The target is growth arrest and DNA damage inducible beta (GADD45β), a small human stress-response protein. The site is mostly helical, with flanking loops, and mixes hydrophobic side chains with polar and charged ones.

Target sequence: MTLEELVACDNAAQKMQTVSAAVEELLVAAQRQDRLTVGVYESAKLMNVDPDCVVLCLLAIDEEEEDDIALQIHFTLIQSFCCDNDINIVRVSGMQRLAQLLGEPAETQGTTEARDLHCLLVTNPHTDAWKSHSLVEVASYCEESRGNNQWVPYISLQER

The binder is a nanobody, numbered sequentially along its chain rather than by an antibody scheme.

Starting sequence: QVQLQESGGGLVQAGGSLRLSCTYSGQTSDISDLGWFRQAPGKERETVATIIIVFEYIQYADAVKGRFTISRDNAKDTVYLEMNSLKPEDTAVYYCASWDGRYFSSVPSNWGQGTQVTVSS

Predicted complex (target, then binder):
């Protein structure tokens, strides 16, 4: 590995750490402000009803789940919808970290069951009084990725 | 919870047609997917057709493509299976199934009691 390649690897790692931190901060803030929709099916319902309120879609999957055909079909359908509606979309690994950030599980119907974290939507339902530096950072990463023909960029939450 | 009830099974000659119905009730707002399965004597239950409700995305088993059609009437809380060009190999108990969209799972959470379809030569 040349010196130039070593420097490029360091810059890429620093960029991943920056965008990962932005995603974590964004998700915590969005949940606190009731701007987070959680679950593959709940997210799909919202996108069908009011896609204009969605400002970021996050598909979360770890390597162990990549062979789940049903999950991949649902992800493909969600990705197609986001592209058609110009919704920024990212793919994320680090499901254990994601669960820690969002305080899983939540109580439902008299039993405690973990929420489906495979899809998350960040929403802004009534145009832009909401300002989030973290959202701007993630959106910039998405735009840069599209310039490199990567329409669904990858983010790892399990950084050192 | 969700209850499922199948109807419309019976005896039909090869080349004939049947329409199965499945009514669903209870906490139906939690249903994300609906499907038809079948189990022939001495065989394992197999998927026939599924629909992802939100996307209206339909999949069929290869053995039934072009002959069977799944459809839904949301006003009647009913899913149908139109079965055409029936073959003796289609003889089975047919089950309606639903998935609970609050929890992502590869297997259905609710099953009907089944309806017998018999195709004679």
């Amino acid at each position: 590995m040349t010196l130039e390649e070593l420097v490029a690897c360091d810059n890429a790692a620093q960029k991943m750490q920056t965008v990962s931190a932005a995603v974590e901060e964004l998700l915590v803030a969005a949940q606190r402000q009731d701007r987070l929709t959680v679950g593959v099916y709940e997210s799909a319902k919202l996108m069908n009803v009011d896609p204009d309120c969605v400002v970021l879609c996050l598909l979360a999957i770890d390597e162990e789940e990549e062979d789940d055909i049903a999950l991949q079909i649902h992800f493909t359908l969600i990705q197609s919808f986001c592209c058609d509606n110009d919704i920024n979309i990212v793919r994320v690994s680090g499901m254990q970290r994601l669960a820690q950030l969002l305080g899983e599980p939540a109580e439902t119907q008299g039993t405690t069951e973990a929420r489906d974290l495979h899809c998350l939507l960040v929403t802004n339902p009534h145009t832009d009084a909401w300002k989030s530096h973290s959202l701007v950072e993630v959106a910039s990463y998405c735009e840069e990725s599209r310039g490199n023909n990567q329409w669904v960029p990858y983010i790892s939450l399990q950084e050192r | 919870q969700v209850q499922l009830q199948e109807s419309g099974g019976g005896l039909v000659q090869a080349g004939g047609s049947l329409r199965l119905s499945c009514t669903y009730s209870g906490q139906t707002s939690d249903i994300s997917d609906l499907g038809w399965f079948r189990q022939a004597p001495g065989k394992e239950r197999e998927t026939v057709a599924t629909i992802i409700i939100v996307f209206e995305y339909i999949q069929y088993a290869d053995a039934v493509k072009g002959r069977f059609t799944i459809s839904r009437d949301n006003a009647k809380d009913t899913v149908y299976l139109e079965m055409n060009s029936l073959k003796p190999e289609d003889t089975a108990v047919y089950y309606c199934a639903s998935w609970d969209g609050r929890y992502f799972s590869s297997v259905p959470s609710n099953w009907g009691q089944g309806t017998q379809v018999t195709v004679s030569s």

All structures here are computed, and every effect on binding is a prediction drawn from them rather than a measurement. Each mutant is built on the running best and compared with it, beginning with the starting design. Substitutions always refer to the binder.

What does D30V/D33E/Y57P do to the starting design?

Prediction: Computed binding goes down sharply, and the mutant cannot be placed reliably on the target. In CDR1, D30 had no stable contact and D33 only grazed target H74, whereas Y57 in CDR2 lay against target I73 and L77. Proline removes that aromatic cover and constrains the backbone, making it a plausible cause, though the three effects cannot be separated.

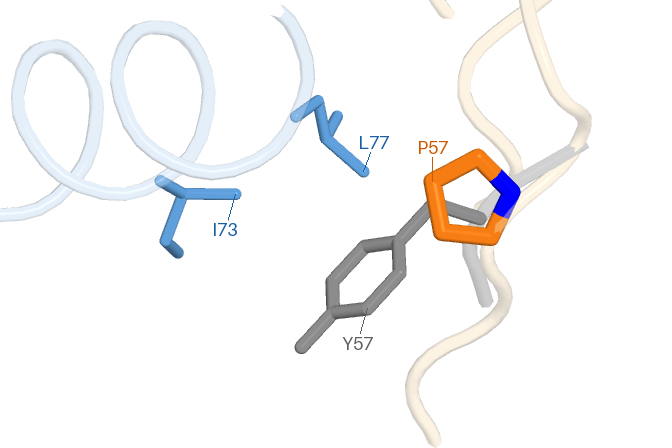
Y57P beside target I73 and L77, with the old side chain in gray, the new one in orange and target residues in blue. Dashes in these pictures mark polar contacts in a single prediction; some don't hold up in repeat predictions, and the text doesn't count them.

What happens with F104G in CDR3?

Prediction: The mutant is a poorer predicted binder. F104 rested against target V40, A70, L71, H74 and D116, while glycine merely brushes D68, A70 and L71. Neighboring binder Y103 also loses its packing against target E113. The ring probably both fills a largely hydrophobic patch and steadies the loop.

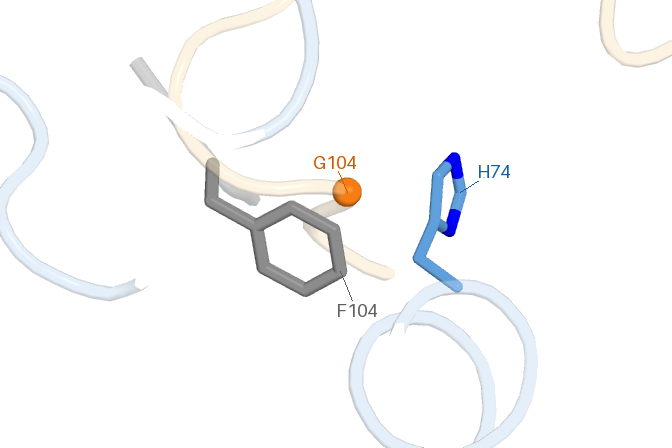
F104G near target H74, with the old binder laid onto the new pose.

How does Q27Y fare in CDR1?

Prediction: The substitution is predicted to be neutral, and the running best stays. Neither glutamine nor tyrosine keeps a lasting contact with the target, so the added ring seems to have nothing to work with.

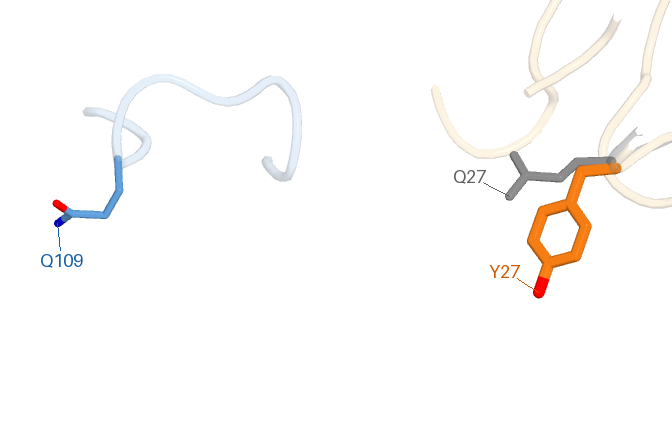
Q27Y, shown with target Q109.

What is the effect of F55W in CDR2?

Prediction: Computed binding goes up by a large margin, and this becomes the running best. Phenylalanine touched target A44, L77 and I78; tryptophan keeps these and reaches M47, N48 and F81 as well. The larger indole appears to fill a hydrophobic surface between the helices more completely, outweighing the loss of a hydrogen bond from the backbone of binder V54 to target N48.

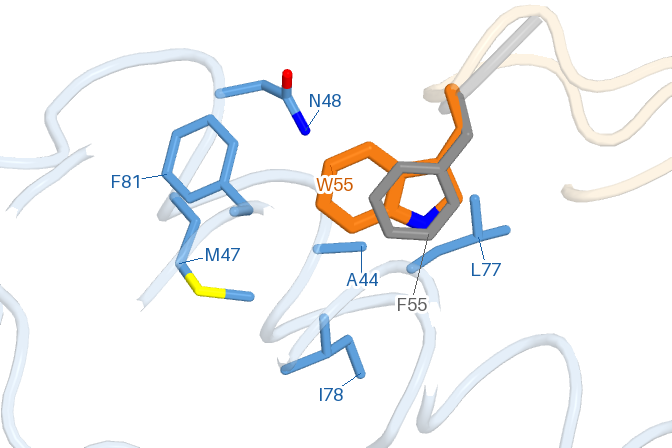
F55W among target A44, M47, N48, L77, I78 and F81.

With W55 in place, what comes of S32D/I52V/G101D?

Prediction: The mutant comes out far behind in the prediction. In CDR1, D32 retains serine's contact with target Y41 and adds a salt bridge to K45. In CDR2, however, I52 sat against target H74, and the shorter valine only skims H74 and Y41. Position 101 in CDR3 goes from grazing target Y41 to grazing E42 and K45, and binder F104 loses target V40. Looser packing or a carboxylate near E42 could be responsible; either way, a new salt bridge does not guarantee a better design.

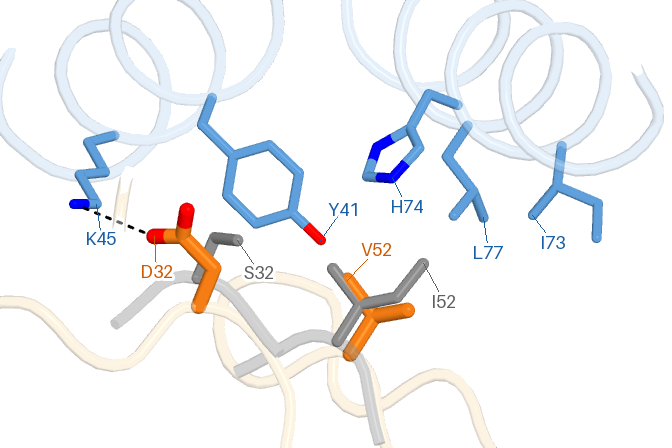
I52V and S32D with target Y41, K45, I73, H74 and L77.

How does W55F/Y103R/F104H compare?

Prediction: Predicted affinity is lower. Returning to F55 gives up target M47, N48 and F81. In CDR3, Y103 lay against target T112 and E113, whereas arginine makes only glancing contact with T111, T112 and D116. H104 hydrogen bonds to target D68 and touches L71 and H118, but leaves V40, A70, H74 and D116. A new backbone hydrogen bond from binder S29 to target Y41 does not rescue the mutant. Since F55W helped on its own, reversing it probably explains some of the loss.

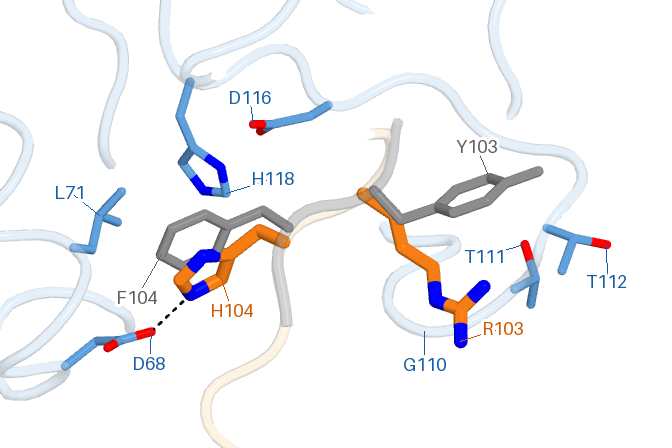
F104H and Y103R with target residues including D68, L71, T112, D116 and H118.

What about S32T/Y57F/F104Y?

Prediction: Computed binding is essentially unchanged, so none of these is carried forward. T32 meets target Y41 as serine did, and F57 still covers target I73 and L77, suggesting that the ring matters more than the hydroxyl there. Y104 keeps target A70, L71 and H74, loses V40 and D116, and hydrogen bonds to D68 and the L71 backbone. Gains and losses may cancel within this combination.

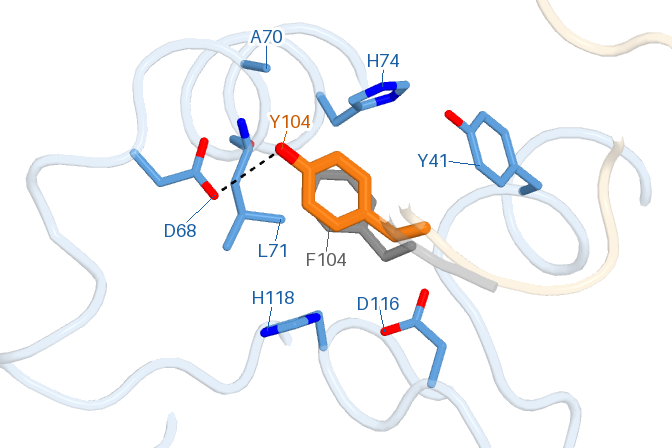
F104Y with target residues including D68, A70, L71 and H74.

What does W55I do?

Prediction: It is predicted to be strongly deleterious, leaving no dependable binding pose. Isoleucine is hydrophobic, but it is small and branched, and presumably cannot span the surface from target A44 and M47 to I78 and F81. At position 55, tryptophan leads, with phenylalanine and isoleucine far behind, which points to a need for a broad, flat side chain.

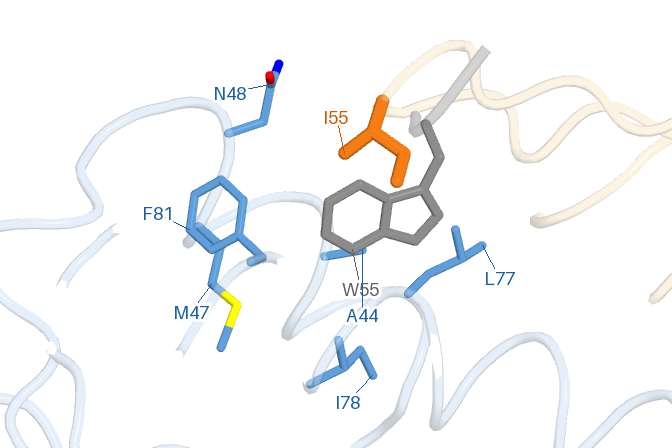
W55I with target A44, M47, N48, L77, I78 and F81.

Where does V54R/Q59M/G101N land?

Prediction: Predicted affinity is much lower, and the docking is too uncertain to assign new contacts. V54 in CDR2 sat against target A44, K45 and N48, while Q59, also in CDR2, only brushed target I73, and G101 only brushed Y41. A long, positive arginine might crowd this spot or repel K45, but the other substitutions may contribute.

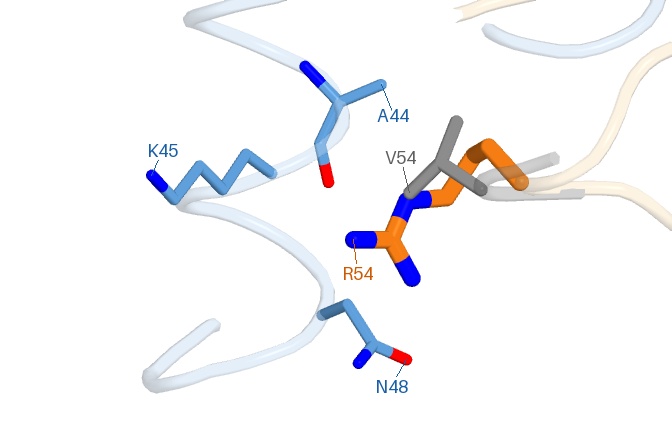
V54R beside target A44, K45 and N48.

What follows from S32K?

Prediction: The mutant is a better predicted binder and takes over as the running best. Lysine lies against target Y41, as serine did. Around it, binder D33 gains packing against Y41 and Y103 against target D116, while V54 loses target K45 and F104 loses V40. Lysine's long aliphatic stem may suit the Y41 ring, and its charge may suit nearby target E42, but no salt bridge appears and the contacts do not clearly explain the gain.

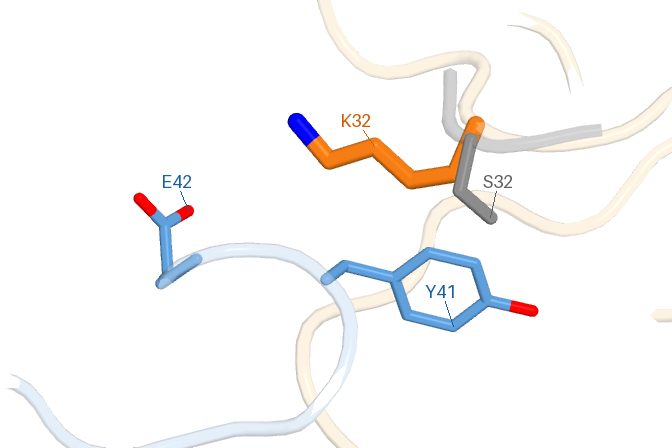
S32K beside target Y41 and E42.

With K32 and W55 retained, how does S106T perform in CDR3?

Prediction: Computed binding goes down. Serine hardly reached target D68 and A70, while threonine presses against both; binder V54 also regains target K45, and F104 regains V40. The contacts do not account for the decline, a reminder that touching more of the target need not help.

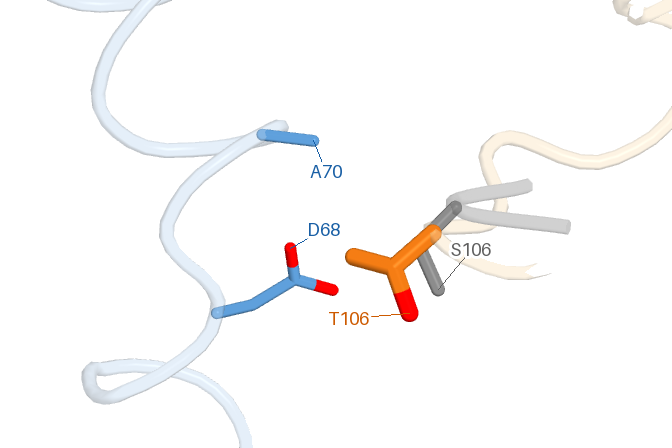
S106T beside target D68 and A70.

What is the result of D33Y?

Prediction: The mutant falls far behind in the prediction. D33 both hydrogen bonded to target Y41 and lay against it; tyrosine instead hydrogen bonds to target H74, and the binder shifts. Binder I52 loses H74 and F104 loses Y41, although V54 picks up target Y41 and K45. The ring seems too bulky for this position, displacing neighbors as it makes its own bond.

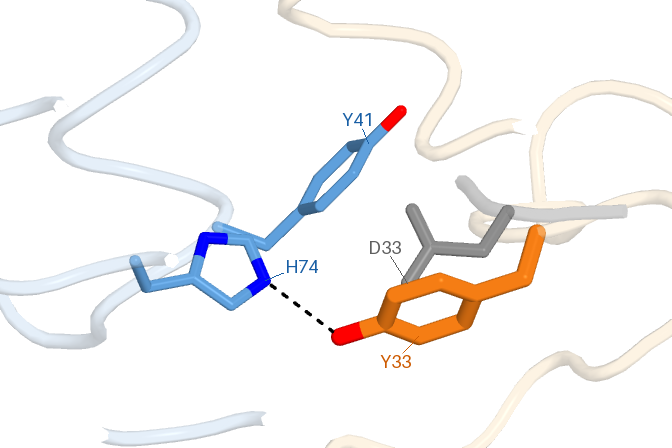
D33Y with target Y41 and H74.

How does D33E/F104Y/S106T turn out?

Prediction: The combination is predicted to be beneficial, and all three substitutions join the running best. E33, a methylene longer than aspartate, keeps the packing and hydrogen bond with target Y41 and also bonds to H74. Y104 retains target Y41, L71 and H74, gives up A70, and adds hydrogen bonds to D68 and the L71 backbone. T106 now hydrogen bonds to D68, which serine only grazed. Each substitution has already appeared in a mutant that failed to advance, so context seems to matter, and this result alone cannot apportion the credit.

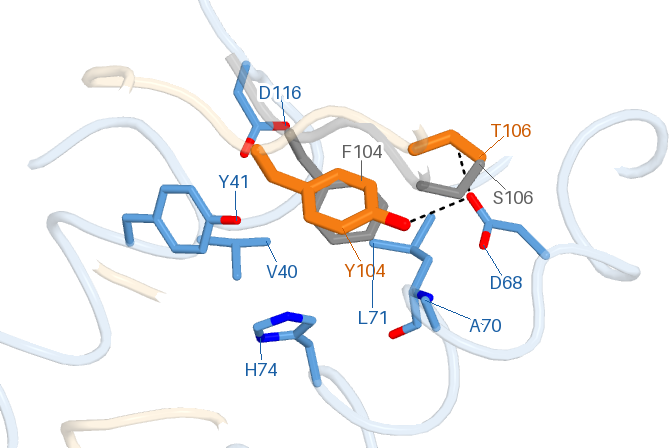
F104Y and S106T with target residues including Y41, D68, A70, L71 and H74.

What does I52P/Y57H/G101I do on that background?

Prediction: This is a far poorer predicted binder, with no trustworthy placement on the target. Proline replaces the isoleucine that met target H74, and a smaller, more polar histidine replaces the tyrosine over target I73 and L77. A bulky isoleucine takes the place of a glycine that just reached target Y41. Any of these could upset packing or loop shape.

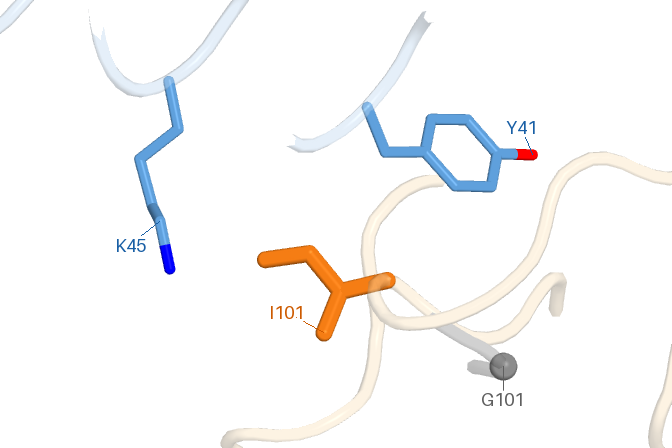
G101I near target Y41 and K45, with the mutant laid onto the earlier design's pose.

What is the effect of Y104F?

Prediction: Predicted affinity is lower, so tyrosine stays. Phenylalanine still sits against target Y41, L71 and H74 and recovers A70, but cannot hydrogen bond to D68 or the L71 backbone. Because only the hydroxyl is removed, those bonds probably contribute in this background.

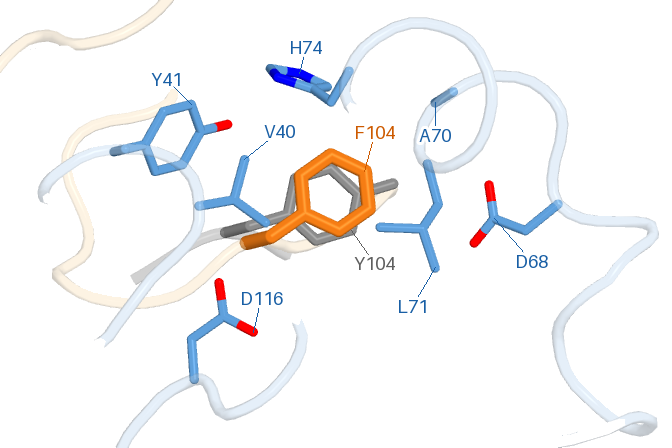
Y104F with target residues including Y41, D68, A70, L71 and H74.

The best design overall carries S32K/D33E/F55W/F104Y/S106T. It is a far better predicted binder than the starting design, and its interface is modeled with confidence.

Final sequence: QVQLQESGGGLVQAGGSLRLSCTYSGQTSDIKELGWFRQAPGKERETVATIIIVWEYIQYADAVKGRFTISRDNAKDTVYLEMNSLKPEDTAVYYCASWDGRYYSTVPSNWGQGTQVTVSS

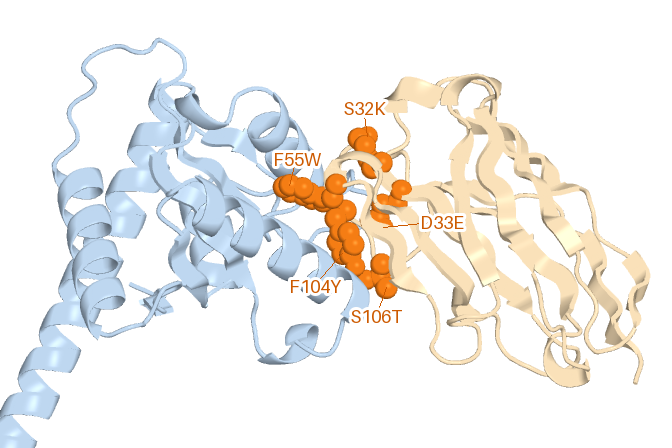
The whole final complex, with the target in pale blue, the binder in pale orange and the side chains that differ from the start as orange spheres.

What does this target want from a binder?

The predictions favor aromatic anchors at binder positions 55 and 104. Position 55 does best with tryptophan, spread over target A44, N48, L77, I78 and F81. In the final setting, position 104 prefers tyrosine, whose ring meets target Y41, L71 and H74 while it hydrogen bonds to D68 and the L71 backbone.

Around these anchors, the favored design keeps I52 against target H74, V54 against A44 and N48, a tyrosine or possibly phenylalanine at 57 over I73 and L77, and Y103 against R115 and D116. Its polar support comes from K32 beside target Y41, E33 bonding to Y41 and H74, and T106 bonding to D68, with threonine favored only in company with E33 and Y104.

The predictions argue against shrinking either anchor or putting a bulky tyrosine at 33. Prolines at 52 or 57, arginine at 54 and replacements for G101 also warrant caution, though these appear only in combinations that fare poorly.